Editing an antibody Fv against a bacterial DUF5615 domain-containing protein

Target: MLLDEDSQAKYLVNLLQAAGHDVVTVNLVGLMNRPDSVVLDYARQDQRVLLTRNCDDFHELHQTNPIHSGILAVYQNSDVAKNMSYQLIVKAIANLEAAEYKLNNQFVILNQWNY

Starting Fv, with each chain numbered sequentially: VH: EVQLQQSGPELVQPGASVKISCKTSGYDFDKNAIHWVKQSHGKSLEWIGGIDPSSDVTSYKQSFKDKATLTVDKSSSTAYMELNSLTSEDSAVYYCATGAFKYWGQGTLVTVSA VL: DILLTQSPAILSVSPGERVSFSCRASQSISNFLHWFQQRINGSPRLLIEYASTLGSGIPSRFSGSGSGTDFTLTINSVESEDIADYYCQQFRRLPFTFGSGTKLEIK

Predicted complex (target, then binder):
Amino acid sequence: MLLDEDSQAKYLVNLLQAAGHDVVTVNLVGLMNRPDSVVLDYARQDQRVLLTRNCDDFHELHQTNPIHSGILAVYQNSDVAKNMSYQLIVKAIANLEAAEYKLNNQFVILNQWNY
Amino acid sequence: EVQLQQSGPELVQPGASVKISCKTSGYDFDKNAIHWVKQSHGKSLEWIGGIDPSSDVTSYKQSFKDKATLTVDKSSSTAYMELNSLTSEDSAVYYCATGAFKYWGQGTLVTVSA
Amino acid sequence: DILLTQSPAILSVSPGERVSFSCRASQSISNFLHWFQQRINGSPRLLIEYASTLGSGIPSRFSGSGSGTDFTLTINSVESEDIADYYCQQFRRLPFTFGSGTKLEIK
């Protein structure tokens, strides 16, 4: 799983790793401040699911070229109290896995999976 | 001015451990990974691994997974690499570098005595 | 792992000559390649990033080209200070890997 610069919180990474995910960050691979197209192309090459909070940019990239290993988007709310917690993000991913949802070539709104 | 200042040379016995420090200044430590690179005498550069200080995410070349341990201390903007169970094969110069490889430390010579 | 093959191992040229260094990747790495200079007793110095972008503070006589699997570093007019080893490095995929290097000598 590749985490973009807005998704690299240590607590979130720890929860993802405890759930068994192989986590790579854009900071680790030297992609900080690079265009989102470069970040997505990097994820394509490594066959990694991309987790992002920069939803509109990656949605546009998905519409232009939908071939990838999956994009998990977390939408933010202007009311911070309505935002997904890190635990809910991990829960939403677990719900996708339990449903055996195929992430290849999909733009997935994680906010819809936190049940 | 960006600087990566590494700890001094180490002369150690086989089987010992060594911990090399890489103290950074002049940039945002949390927004730049630290990579470690081995260079044996007369040989090319070999990537050991890297660490993201903001998340502690690490990655290692497979051959170094049981050899090297990467850590950071955010309060001092310092990265560390510990090498364990040293053998003569571990004698080399070790570099730290920033995540884009733009800035490098001066290197730390590790010599494992016979 | 992605293998980087540099050729030749040694280049010997006169001051003022144009010189080119080759780096070939075992699989496509797009433009995710850096070039480094390492002088004797020195640390590696970033020359070219992303195959063709000149690094900060690097003289304009250095240039890089290529994408995919074949990459070239060029020095338009070699100066005596350019005596060094030159390495390519891919960062397309972990683990990151380096080429074996090319030594530049001045006649």
């Amino acid at each position: 799983m590749l985490l973009d610069e807005d998704s690299q919180a240590k607590y979130l990474v720890n929860l993802l790793q405890a759930a068994g995910h192989d986590v790579v960050t854009v900071n680790l691979v030297g992609l900080m401040n690079r265009p989102d197209s470069v970040v997505l192309d990097y994820a394509r090459q490594d066959q990694r699911v991309l987790l992002t909070r920069n939803c509109d940019d990656f949605h546009e990239l998905h519409q232009t070229n939908p071939i990838h290993s999956g994009i998990l988007a977390v939408y933010q709310n202007s009311d911070v109290a309505k935002n997904m917690s890190y635990q809910l993000i991990v829960k939403a991913i677990a719900n996708l896995e339990a449903a055996e949802y195929k992430l290849n070539n999909q733009f997935v709104i994680l906010n819809q999976w936190n049940y | 001015e960006v600087q990566l200042q590494q700890s001094g040379p180490e002369l150690v016995q086989p089987g010992a451990s060594v911990k090399i420090s890489c103290k950074t200044s002049g940039y945002d430590f949390d927004k730049n990974a630290i990579h470690w690179v081995k260079q044996s005498h007369g040989k090319s550069l070999e990537w050991i691994g890297g660490i993201d200080p903001s998340s502690d995410v690490t990655s290692y070349k497979q051959s170094f997974k049981d050899k090297a341990t990467l850590t950071v201390d955010k309060s001092s903007s310092t990265a560390y690499m510990e090498l364990n169970s040293l053998t003569s094969e571990d004698s080399a110069v070790y570099y730290c570098a920033t995540g884009a490889f733009k800035y490098w430390g001066q290197g730390t010579l590790v010599t494992v005595s016979a | 792992d992605i293998l980087l093959t540099q050729s030749p191992a040694i280049l010997s040229v006169s001051p003022g000559e144009r010189v080119s260094f080759s780096c070939r990747a075992s699989q496509s790495i797009s433009n995710f390649l850096h070039w480094f200079q390492q002088r004797i007793n020195g640390s590696p110095r970033l020359l070219i990033e992303y195959a063709s972008t000149l690094g900060s503070g690097i003289p304009s006589r250095f240039s890089g080209s290529g994408s995919g699997t074949d990459f070239t570093l060029t020095i338009n007019s070699v100066e005596s200070e350019d005596i060094a080893d030159y390495y390519c490095q891919q960062f397309r995929r972990l683990p990151f890997t380096f080429g074996s290097g090319t030594k530049l000598e001045i006649k």

Every structure and every verdict on binding here comes from computation, with nothing measured in an experiment.

1. The first design has leucine in place of heavy Val57, a CDR-H2 residue resting against target Val13, Val23 and Thr25. It ranks better than the starting Fv and becomes the reference, the design that further edits build on and are compared with. Leucine keeps target Val13 and Thr25, trades Val23 for Val24 and reaches Leu28. Its extra carbon probably helps cover this mostly nonpolar patch.

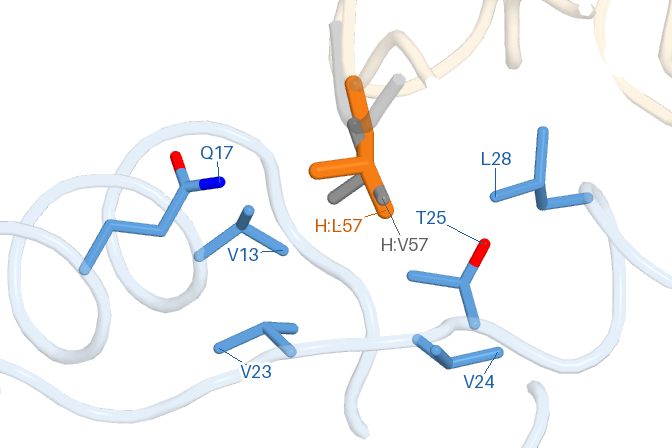
Leucine in place of heavy Val57 near target Val13, Val24, Thr25 and Leu28, with the old side chain gray, the new one orange and target residues blue. In every panel, a dashed line is a polar contact in that particular model; only those that persist from model to model count as bonds in the text.

2. Next come serine in place of heavy Ala33 (CDR-H1) and tyrosine in place of heavy Asp52 (CDR-H2). The alanine touches target Leu28 and hydrogen-bonds through its backbone to Asn27, while the aspartate bonds to target Thr25 and Asn27. The pair ranks far worse and is dropped. No reliable bound pose emerges. An aromatic ring may not fit where the short aspartate makes its bonds, but either edit could be responsible.

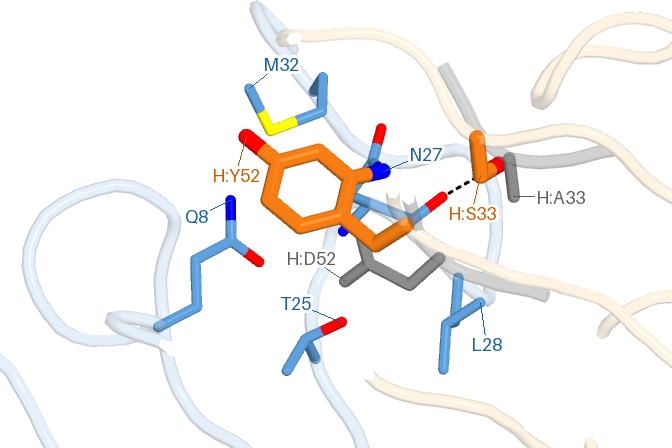
Tyrosine in place of heavy Asp52 and serine in place of heavy Ala33, with target Thr25, Asn27 and Leu28.

3. Within CDR-H2, phenylalanine in place of heavy Gly50 accompanies threonine in place of heavy Ser55. The glycine grazes target Leu28, and the serine lies against target Lys10 and Val13. The predicted effect is strongly negative, so the reference stands. The complex is too uncertain to read contacts from. Both edits add bulk, making crowding one possible cause.

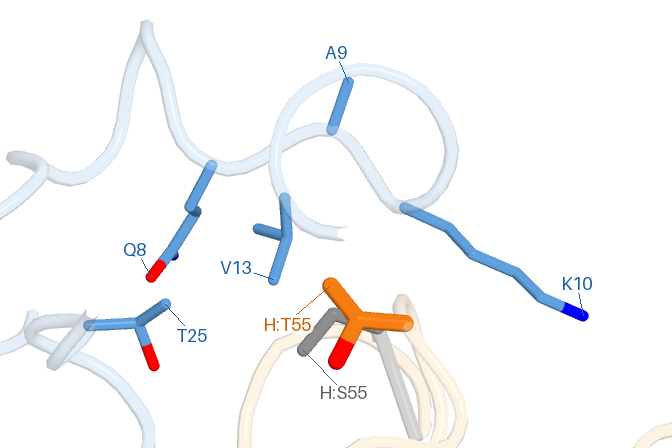
Threonine in place of heavy Ser55, beside target Lys10 and Val13.

4. This design puts valine in place of light Leu94, a CDR-L3 residue that only brushes target Val24, Leu28 and Val29 in the reference. It underperforms in silico, and leucine stays. There is no trustworthy pose to explain why, though a shorter, beta-branched side chain might lose reach or alter the loop's shape.

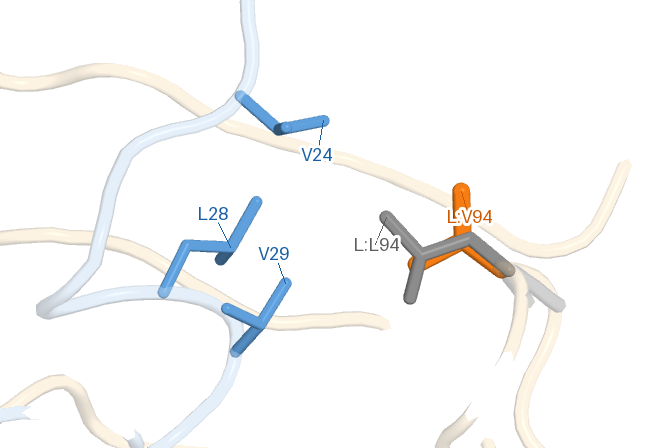
Valine in place of light Leu94, with target Val24, Leu28 and Val29.

5. Proline in place of heavy Ala33 is paired with leucine in place of light Phe96 (CDR-L3). The alanine meets target Asn27 and Leu28, and the phenylalanine leans on target Val29. Together the edits rank far worse, and neither is kept. The Fv cannot be placed with confidence. Proline constrains the backbone and lacks an amide hydrogen, while leucine offers less surface than a ring, so both are suspects.

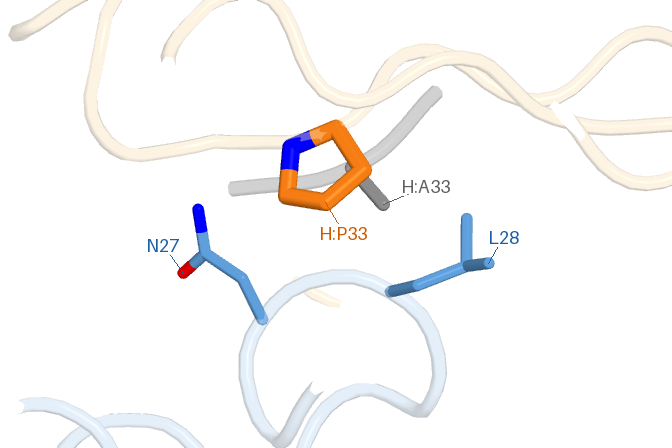
Proline in place of heavy Ala33, next to target Asn27 and Leu28.

6. Here the edits are isoleucine in place of heavy Leu57 and tyrosine in place of light Arg92 (CDR-L3). The leucine covers target Val13, Val24, Thr25 and Leu28. The arginine touches target Gln45, hydrogen-bonds to that residue's backbone, and uses its own backbone to bond to target Tyr42. This design underperforms badly in silico and is discarded. Without a dependable pose, the effect of isoleucine's earlier branching cannot be separated from that of tyrosine's rigid ring.

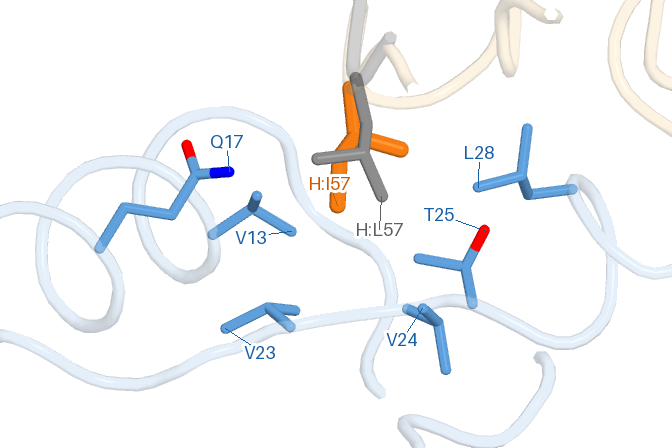
Isoleucine in place of heavy Leu57, among target Val13, Val24, Thr25 and Leu28.

7. Methionine in place of heavy Ala33 is tried alone, changing the residue beside target Asn27 and Leu28. The design ranks far worse, leaving the reference as it is. No convincing complex is modelled, but this time the loss belongs to a single edit. A backbone close enough to bond to target Asn27 likely leaves little room for a long side chain.

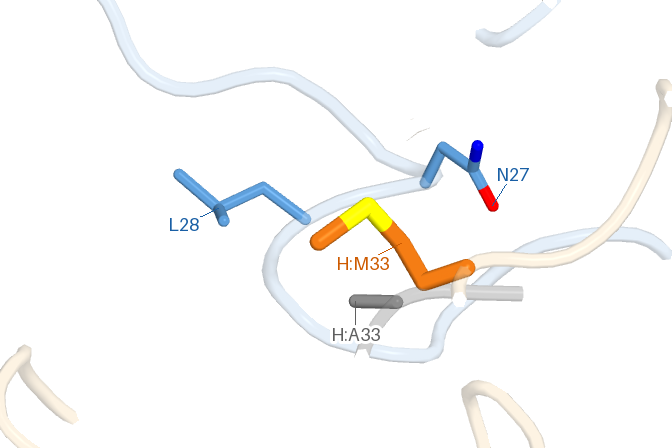
Methionine in place of heavy Ala33, with target Asn27 and Leu28.

8. Glycine in place of heavy Ala33 removes the methyl group from that same contact with target Asn27 and Leu28. The predicted effect is positive, and this becomes the reference. Glycine gives up target Leu28 and bonds backbone to backbone with Asn27. Nearby, heavy Ser54 gains a hydrogen bond to target Asn27, while heavy Asn32 loses its own and takes over from heavy Lys31 against target Met32. Minimal bulk or extra flexibility may let the loop settle better, which fits the poor showing of the serine, proline and methionine designs.

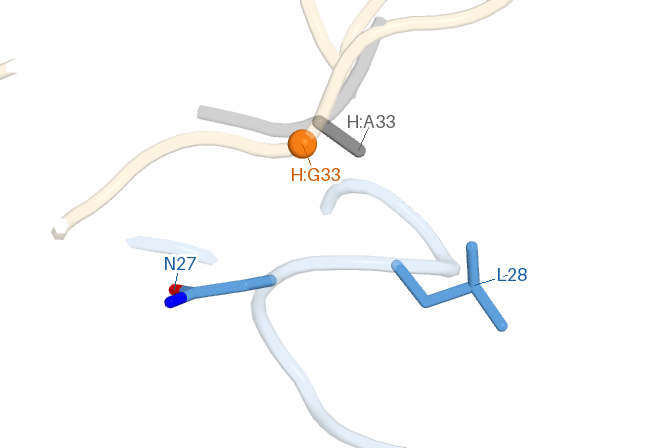
Glycine in place of heavy Ala33, with target Asn27 and Leu28.

9. In CDR-L3, serine goes in place of light Arg93, which forms a salt bridge with target Asp46. The design outperforms the reference in silico and replaces it. Serine hydrogen-bonds to the same aspartate, and light Phe32 gains contact with target Asp41. A short polar group may satisfy the carboxylate without the cost of pinning down a long, flexible arginine.

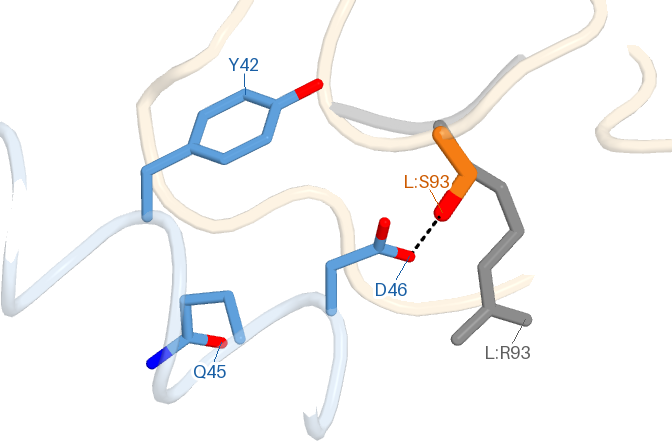
Serine in place of light Arg93, near target Tyr42, Gln45 and Asp46.

10. Phenylalanine in place of heavy Ile51 alters a CDR-H2 residue with only glancing contact to target Leu28. The ranking is essentially unchanged, so isoleucine stays. The ring hardly reaches that leucine either. Light Arg92 gains a salt bridge to target Asp46, while heavy Asp30, Ser55 and Leu57 lose contacts with target Asn27, Lys10 and Val23, respectively. These shifts may offset one another.

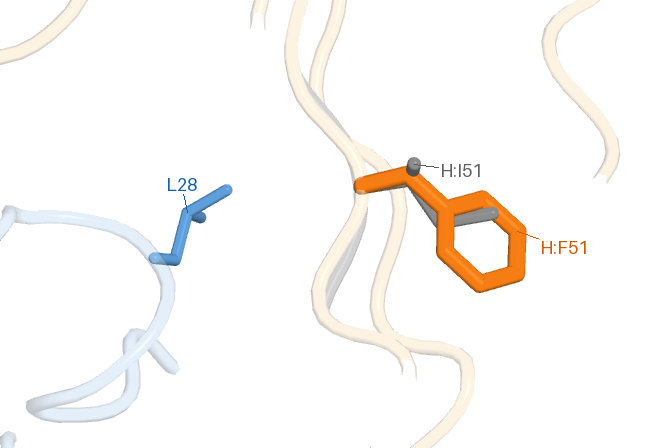
Phenylalanine in place of heavy Ile51, with target Leu28.

11. Now leucine goes in place of light Phe32, a CDR-L1 residue lying across target Asp41, Tyr42 and Gln45. The result ranks worse, and phenylalanine is retained. Leucine holds on to target Tyr42 alone, suggesting that a broad, flat ring spans this helix face better.

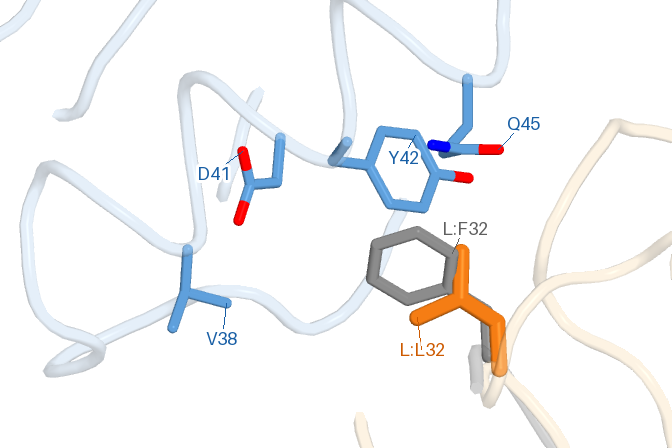
Leucine in place of light Phe32, facing target Val38, Asp41, Tyr42 and Gln45.

12. This design has asparagine in place of both heavy Asp52 and heavy Ser54 in CDR-H2. Both old residues hydrogen-bond to target Asn27, and the aspartate also bonds to target Thr25. The predicted effect is sharply negative, and the edits are dropped. The bound arrangement is unresolved. One edit removes a charge and turns an acceptor into a donor, and the other adds size, so either could upset the bonding network.

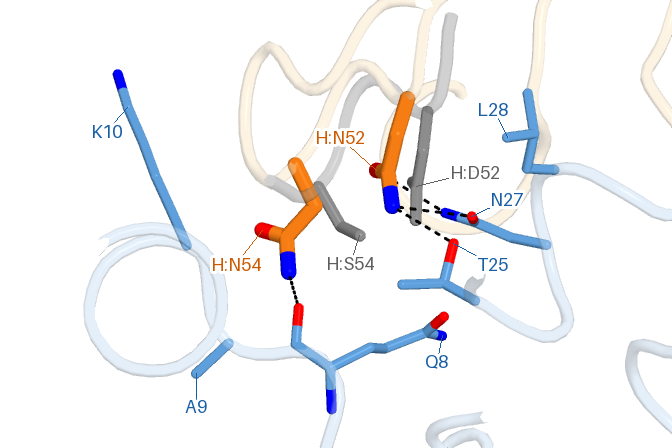
Asparagine in place of heavy Asp52 and Ser54, around target Thr25, Asn27 and Leu28.

13. Phenylalanine in place of light Leu33 (CDR-L1) comes with isoleucine in place of light Arg92. The leucine has no consistent target contact, whereas the arginine bonds to target Tyr42 and Gln45. The pair ranks better and enters the reference. Isoleucine keeps the backbone bond to target Tyr42 and nestles against Tyr42, Gln45 and Asp46. The arginine's bond to target Gln45 disappears, but the backbone of light Ser28 makes one. Light Phe32 loses target Gln45, and light Ser93 loses its bond to target Asp46. The new phenylalanine makes no lasting contact, yet it could reshape its loop, so isoleucine's packing cannot take sole credit.

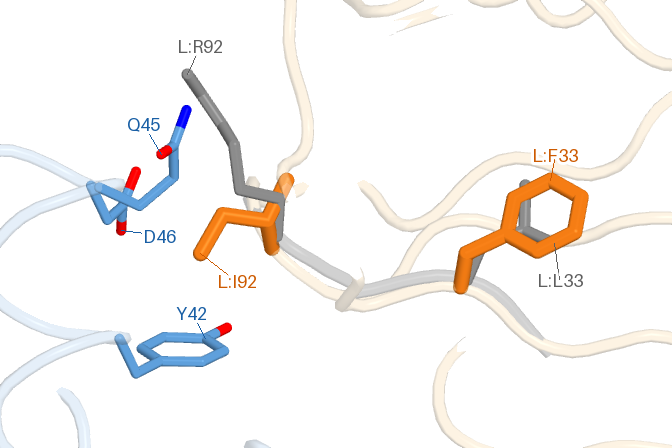
Isoleucine in place of light Arg92 and phenylalanine in place of light Leu33, with target Tyr42, Gln45 and Asp46.

14. Glutamate in place of heavy Asp56 (CDR-H2) joins glycine in place of heavy Ala100 (CDR-H3). The aspartate sits against target Lys10 in a salt bridge, and the alanine skims target Gly30 and Met32. The predicted effect is neutral, and neither edit is adopted. Glutamate keeps the bridge without the packing, glycine remains peripheral, and heavy Asp52 picks up target Leu28. Charge may matter more than length opposite the lysine.

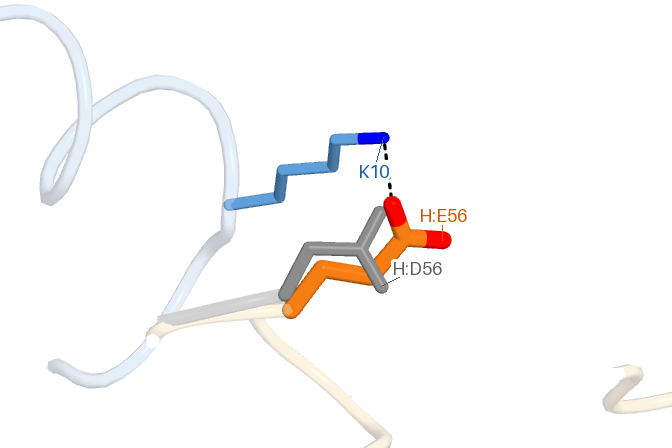
Glutamate in place of heavy Asp56, opposite target Lys10.

15. Aspartate in place of light Ser30 changes a CDR-L1 residue touching target Gln45. The design ranks about level with the reference, which keeps its serine. Aspartate makes the same contact, and its charge apparently finds no new partner.

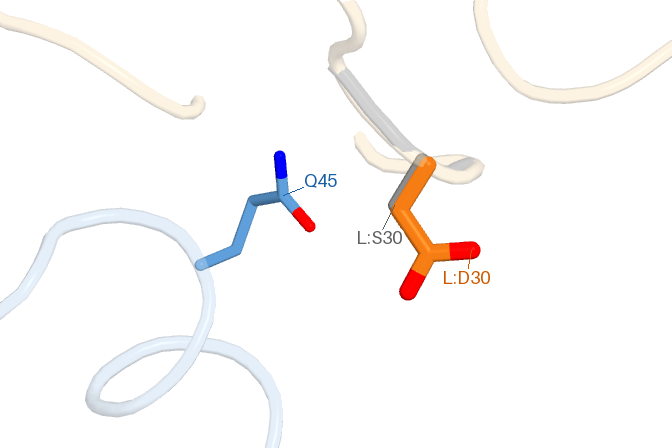
Aspartate in place of light Ser30, beside target Gln45.

The best overall is design 13, which ranks far better than the start and has a confidently predicted interface. It carries heavy Gly33 and Leu57 with light Phe33, Ile92 and Ser93.

Its sequence: VH: EVQLQQSGPELVQPGASVKISCKTSGYDFDKNGIHWVKQSHGKSLEWIGGIDPSSDLTSYKQSFKDKATLTVDKSSSTAYMELNSLTSEDSAVYYCATGAFKYWGQGTLVTVSA VL: DILLTQSPAILSVSPGERVSFSCRASQSISNFFHWFQQRINGSPRLLIEYASTLGSGIPSRFSGSGSGTDFTLTINSVESEDIADYYCQQFISLPFTFGSGTKLEIK

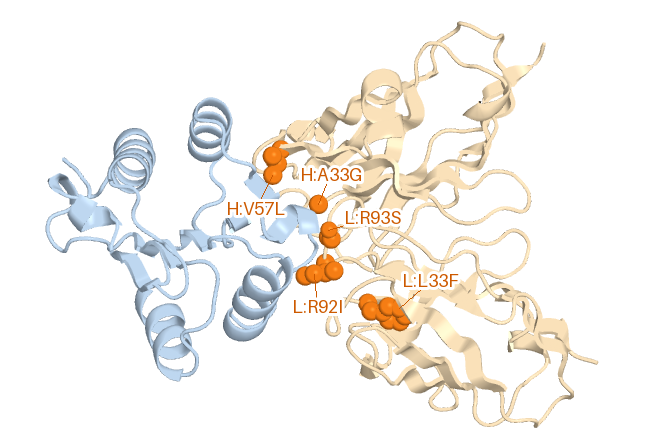
The whole final complex, with the target pale blue, the binder pale orange and side chains that differ from the start as orange spheres.

On the heavy chain, the predictions favor small residues and precise hydrogen bonding around target Thr25, Asn27 and Leu28. That means glycine at heavy 33, with heavy Asp52, Ser54, His35 and the Asp30 backbone supplying further bonds. They also favor leucine at heavy 57 over the target's valine-rich patch, and accept either acidic residue at heavy 56 opposite target Lys10.

On the light chain, they favor packing along the target helix from Asp41 to Asp46. Light Phe32 and Phe91 provide aromatic surface, and the backbones of light 91 and 92 bond to target Tyr42. Serine is preferred to arginine at light 93, and light Ile92 is supported in combination with light Phe33. Light Leu94 and Phe96, near target Val29, are best retained.

The clearest things to avoid are a long side chain at heavy 33, losing the ring at light 32 and shortening light 94. Added bulk at heavy 50, 52, 54 or 55 also looks unfavorable for predicted binding, though that evidence comes only from paired edits.